# Fitting a minibinder to an arginine-rich surface

An arginine on a β-strand of the target, an endonuclease domain-containing protein from Thiothrix, offers a binder three kinds of contact: a charged tip, a hydrocarbon stem and a backbone open to hydrogen bonding. Around it lie more arginines and a few nonpolar side chains.

Target sequence: MHRDLARNLRKNMTTPEQQLWATLRKRQLDGYRFRRQTPLGRYIADFVCLEARLVIELDGNHHHNQQGYDHERNHWMQQQNFRVLRFWNYEIQRHPETIIQQIRQALHHQS

The starting design, a helical minibinder of 76 residues: QEEEEEFEELEFMHTILTIEVFDLVDDDDDEELEEKVKSLLEDLYDLIGSRTITVEEFEERARELVRMVEENKRRQ

In silico complex, binder last:
């Protein structure tokens, strides 16, 4: 029975978070330094470029009763002078080039 | 009223510290230091949230964190 192998392959499957990190890491996107899972106050940013004050948040398929928490999170980060881009996981998978261009525009729109 | 202003000031100071300290942490190659810095920043924010730290105490701990990071880099 090859169930353990199948489980290992599923554990090693690329997630949307890992897919985006592969394009952001090591200053690949126009020389900007991104960090993962970074504490900002009481929140943990999925990705952040501190020098551009840009936070990137990935949402799963739970587009339901979390709007209140997400609004408070975004508001707090904006009060700390961060901009927040929020993407659905399926957007990363289906339209990665569009997502990257939106991130690039946000990084350069700073000034 | 006064307490809310101090809390908000401490939150902003914590954000500034976060930015300053990560500017000192080198690239991805120093993951151990990066994880330690994240943990210390989280611990420090817990003190702000529980109202158990003053501005003066925060500033002292912030200087200690920066010094620790700077010393760690010199040993590299």

That arginine is R35, and the binder meets it with helix 1, helix 2 and the loop between them. All structures and binding outcomes here come from computation, and none has been measured.

## 1. Y45W

Binder Y45, in helix 2, rests against target G41 and R42. With tryptophan there, binding is predicted to be looser than in the starting design, which remains the running best. The variant cannot be placed reliably on the target, so the cause is unclear.

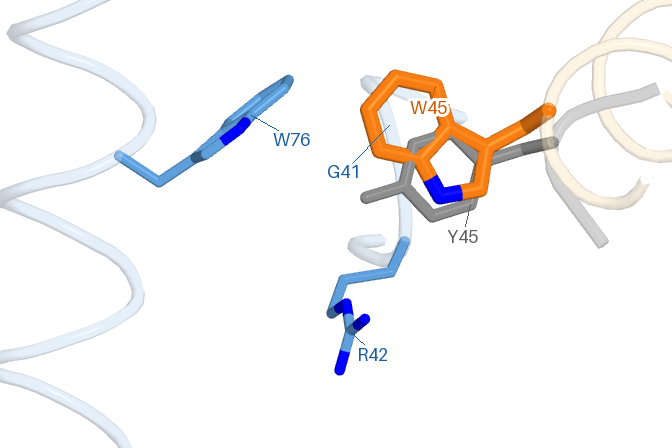
Y45W near target G41, R42 and W76, with the old side chain gray, the new one orange and target residues blue. In every panel, a dashed line is a polar contact in that particular model; only those that persist from model to model count as bonds in the text.

## 2. F22W/E34Q

Binder F22, in helix 1, nestles against target R35, T38 and L50 and makes a backbone hydrogen bond to R35, while E34 in helix 2 forms a salt bridge with that arginine. With both mutations, the binder is expected to fall far short of the running best. No dependable pose emerges; added bulk, lost charge or both could be responsible.

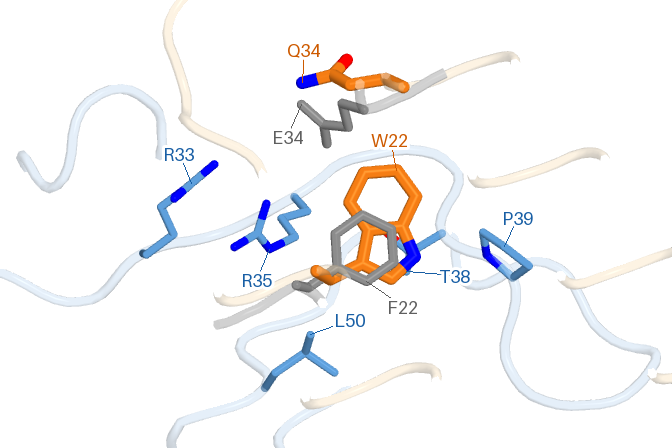
F22W/E34Q beside target R35, T38 and L50.

## 3. F22V

This step changes only binder F22, the ring against target R35, T38 and L50. Should valine replace it, predicted recognition deteriorates sharply. The bound geometry is uncertain, but a short, β-branched side chain probably fills this space poorly and is less suited to a helix.

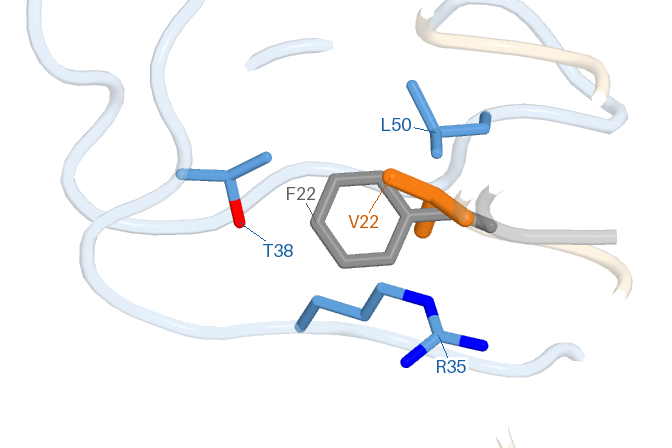
F22V laid onto the earlier design's pose, with target R35, T38 and L50.

## 4. D27E/Y45W

Binder D27, in the loop, forms salt bridges with target R27 and R33, and binder Y45 lies against target G41 and R42. Following these mutations, modelled binding is much weaker, with no trustworthy pose. Y45W was already costly alone, and the longer acid may add to the penalty.

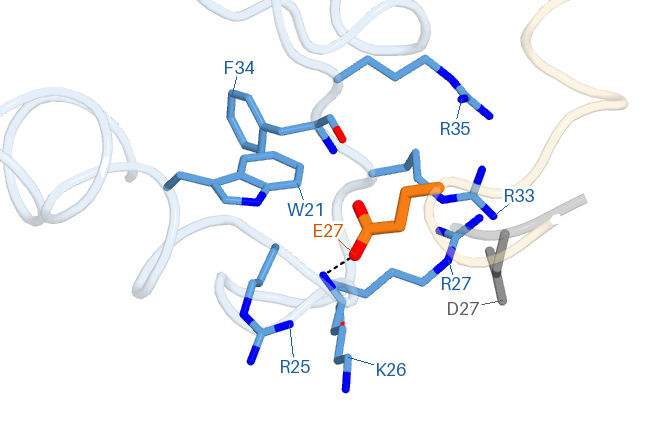
D27E among target K26, R27, R33 and R35.

## 5. F12K/D28E

Binder F12, in helix 1, only grazes target Q80 and N81, as loop residue D28 does target W21 and K26. This variant is predicted to bind better and becomes the running best.

K12 stays marginal, but E28 now lies against target K26 and R33, suggesting that its extra reach helps, although neither mutation is tested alone. Binder D26, K38 and S39 gain contacts with target R27, R10 and R7, respectively, while binder D27 loses its salt bridge to R33.

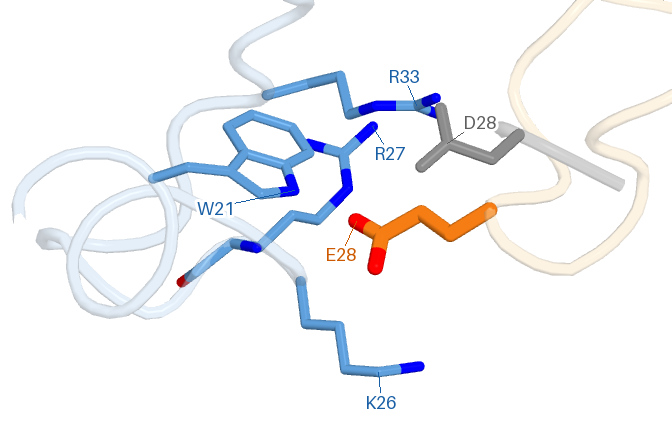
D28E with target W21, K26, R27 and R33.

## 6. S39L/D43T

In helix 2, binder S39 hydrogen-bonds to target R7, which binder D43 just brushes. The pair makes for essentially unchanged predicted binding and is not kept. L39 hardly reaches R7, T43 has no lasting contact, and binder D26 loses a backbone hydrogen bond to target R33. The serine's bond therefore seems dispensable.

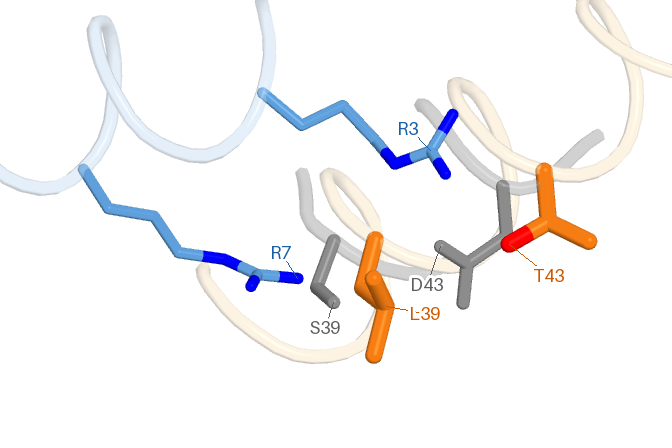
S39L/D43T near target R3 and R7.

## 7. Y45W

Binder Y45 still leans on target G41 and R42 in the updated design. With tryptophan, the binder is computed to be looser than the running best. W45 keeps both neighbours and adds target W76, but binder E35 and K38 lose contacts with target R10, and S39 with target R7. Accommodating the larger ring may shift helix 2.

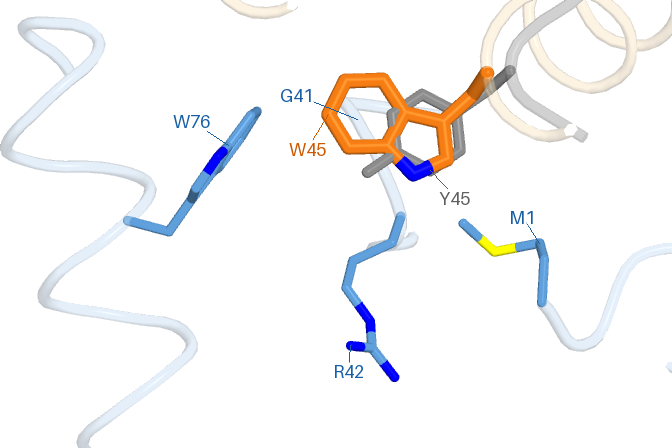
Y45W beside target M1, G41, R42 and W76.

## 8. D23G

Binder D23, late in helix 1, has no persistent partner on the target. With glycine there, the design is expected to outbind the running best, and it takes over that role. G23 makes no steady contact either, and binder D26 loses its backbone hydrogen bond to target R33. The contacts do not explain the gain; perhaps glycine eases the turn into the loop.

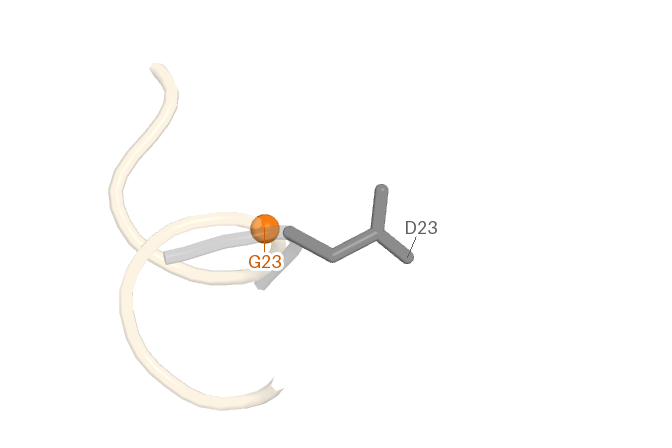
D23G, with no target residue near enough to draw.

## 9. V25I/K38Q

Binder V25, in the loop, makes a backbone hydrogen bond to target R35. Binder K38, in helix 2, touches target P39 and the like-charged R10 and hydrogen-bonds to the backbone of R36 and Q37. Should both change, predicted recognition deteriorates greatly.

I25 keeps its bond, whereas Q38 retains only P39. Binder E28, E35 and D46 also lose contacts with target K26, R10 and R3, respectively. Losing lysine's grip on the target backbone is the likelier cause, though V25I may contribute.

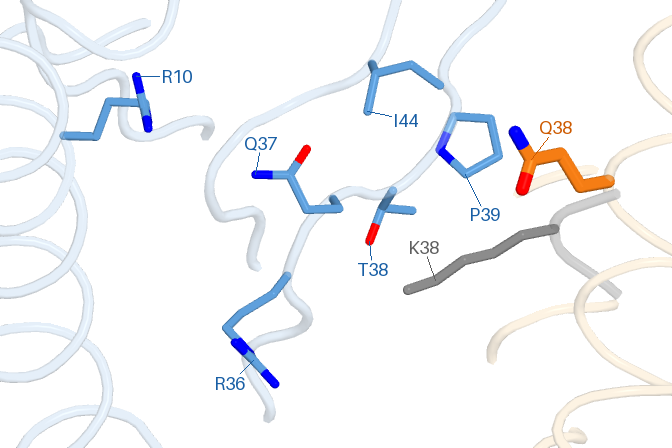
K38Q with target R10, R36, Q37 and P39.

## 10. F22E/D26A

Binder F22 sits against target R35, T38 and L50, and loop residue D26 pairs with target R27. Following this double mutation, the binder is predicted to hold far less tightly, and its placement is unresolved. A carboxylate probably substitutes badly for a ring beside L50, even with arginine nearby, but the removed salt bridge could also matter.

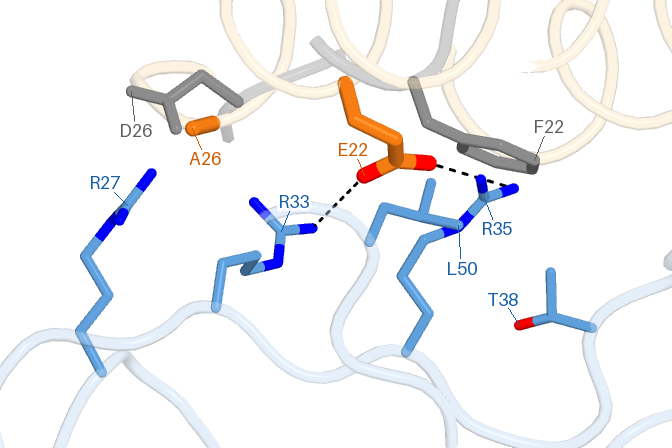
F22E/D26A near target R27, R35, T38 and L50.

## 11. D26E/E42I

Binder D26 forms a salt bridge with target R27. Binder E42, in helix 2, forms one with target R10, touches R3 and P39, and makes a backbone hydrogen bond to R3. The variant comes out with better modelled binding and is carried forward.

I42 keeps only P39, whose nonpolar ring plausibly suits isoleucine. E26 trades the salt bridge for a backbone hydrogen bond to target R33, and binder V25 gains one too. Binder K38 also no longer sits close to the positive charge of target R10. Either mutation, or both, could supply the benefit.

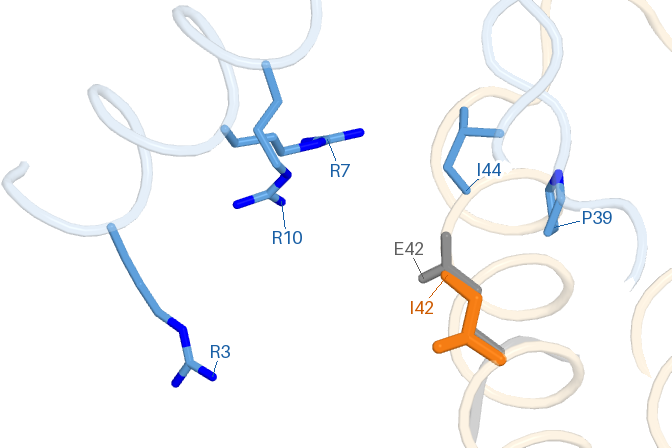
E42I with target R3, R10, P39 and I44.

## 12. F22L/D27E

Binder F22 still meets target R35, T38 and L50, while loop residue D27 now lacks a stable partner. These mutations make for about the same predicted binding, so the running best stands.

L22 keeps the backbone bond and the packing with R35 and L50, though not T38. E27 skims target R33, and binder K38 loses its bond to target Q37. Leucine, longer than valine, apparently covers enough of the ring's space in this setting.

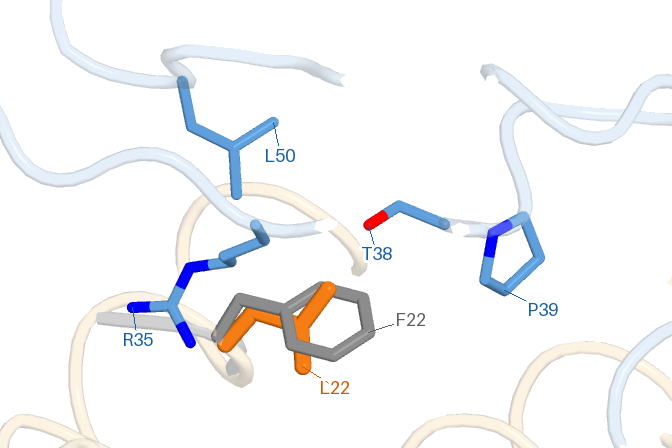
F22L beside target R35, T38, P39 and L50.

## 13. I19N

Binder I19, in helix 1, presses against target L50 and F82. With asparagine, binding is predicted to be far looser than in the running best. N19 merely brushes target L50 and R53. Binder E11 stops packing against target W76 and binder T15 loses target Q80, although binder L41 gains target P39. A polar amide on this greasy patch probably loosens helix 1.

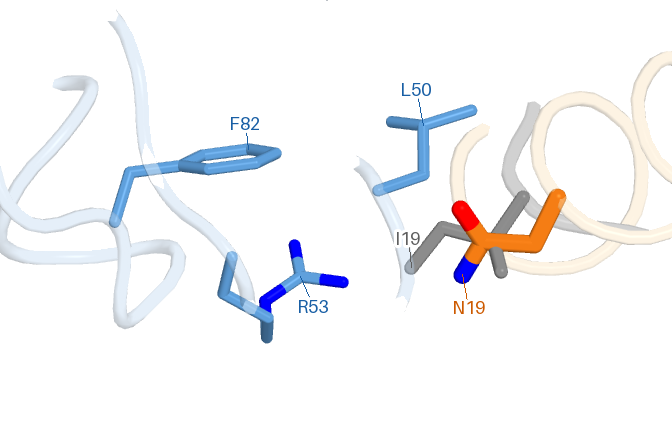
I19N with target L50, R53 and F82.

## 14. E60K

Binder E60, in helix 3, makes no sustained contact with the target. With its charge reversed, the binder is expected to track the running best closely, and the mutation is not retained. K60 finds no partner either, so the position is probably too remote to matter.

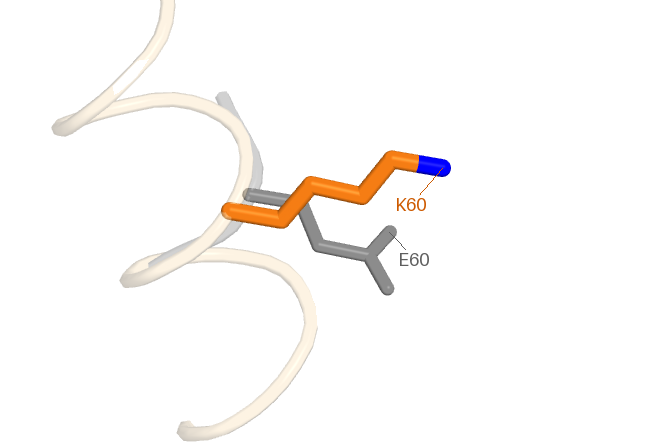
E60K, with no target residue within drawing range.

## 15. F22L/E28Q

Binder F22 contacts target R35, T38 and L50. Loop residue E28 lies against target K26 and R33, hydrogen-bonding to the backbone of the first and forming a salt bridge with the second. Should both be mutated, computed recognition falls steeply.

L22 keeps its backbone bond but packs only against L50, and Q28 has no steady contact. Binder V25 loses its bonds to target R33 and R35, although binder E26 picks up contacts with both. Since F22L was tolerated alongside D27E, the lost charge at 28 is the leading suspect, perhaps compounded by leucine.

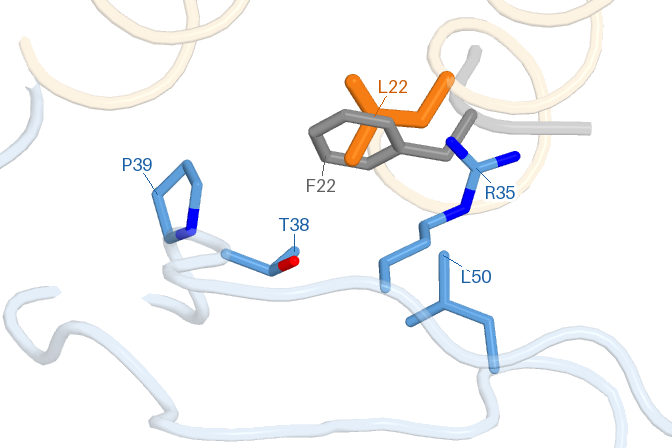
F22L near target R35, T38, P39 and L50.

## 16. Y45W/G49E

In helix 2, binder Y45 rests on target G41 and R42, while G49 has no regular contact. Following these mutations, predicted binding is about as tight as in the running best, which stays. W45 keeps both neighbours, and E49 forms a salt bridge with target R42. That bridge may offset tryptophan's earlier cost, though the background has also changed.

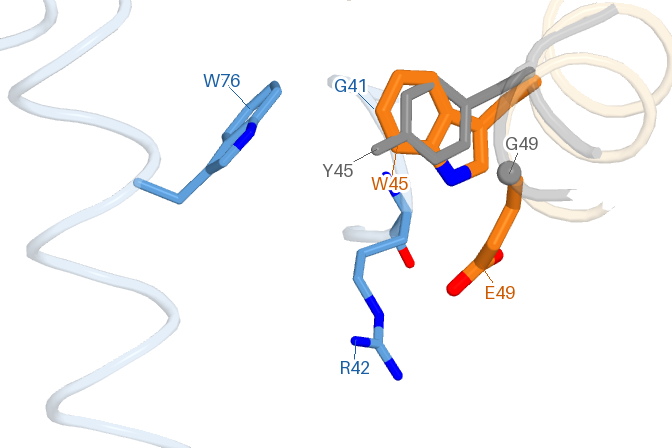
Y45W/G49E with target G41, R42 and W76.

## The final design and what the target wants

The overall best carries F12K/D23G/D26E/D28E/E42I. It is predicted to bind far better than the start, with a confidently modelled interface.

Final sequence: QEEEEEFEELEKMHTILTIEVFGLVEDEDDEELEEKVKSLLIDLYDLIGSRTITVEEFEERARELVRMVEENKRRQ

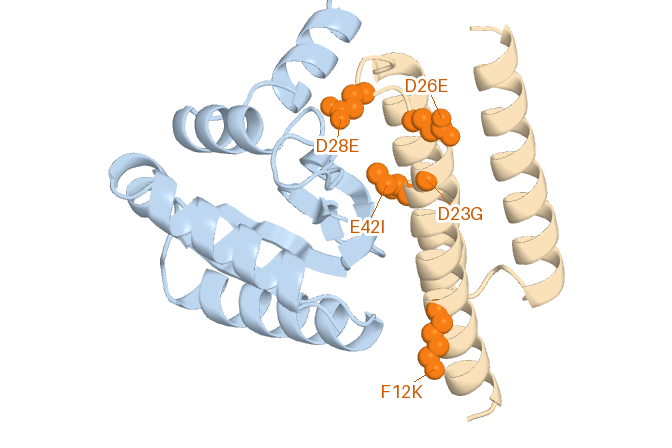
The final complex, with the target pale blue, the binder pale orange and side chains that differ from the start as orange spheres.

The predictions favor hydrophobic anchors on binder helix 1: isoleucine at 19 against target L50 and F82, and phenylalanine at 22 against target R35, T38 and L50, with leucine tolerated in only one of two pairings. Binder E11 and T15 hydrogen-bond to target W76 and Q80, but neither was varied.

Around the loop, they favor glycine at 23, backbone bonds from V25 and E26, and glutamate at 28 reaching target R33. On helix 2, the favored set is an acid at 34 for target R35, lysine at 38 for the backbone of R36 and Q37, isoleucine at 42 on P39, and tyrosine at 45 on G41 and R42. Several of these preferences rest on paired mutations.

They disfavor polar residues at the anchors, valine at 22, and tryptophan alone at 45. Despite the target's many arginines, acids appear useful only where well placed, and two of the three improving steps remove one.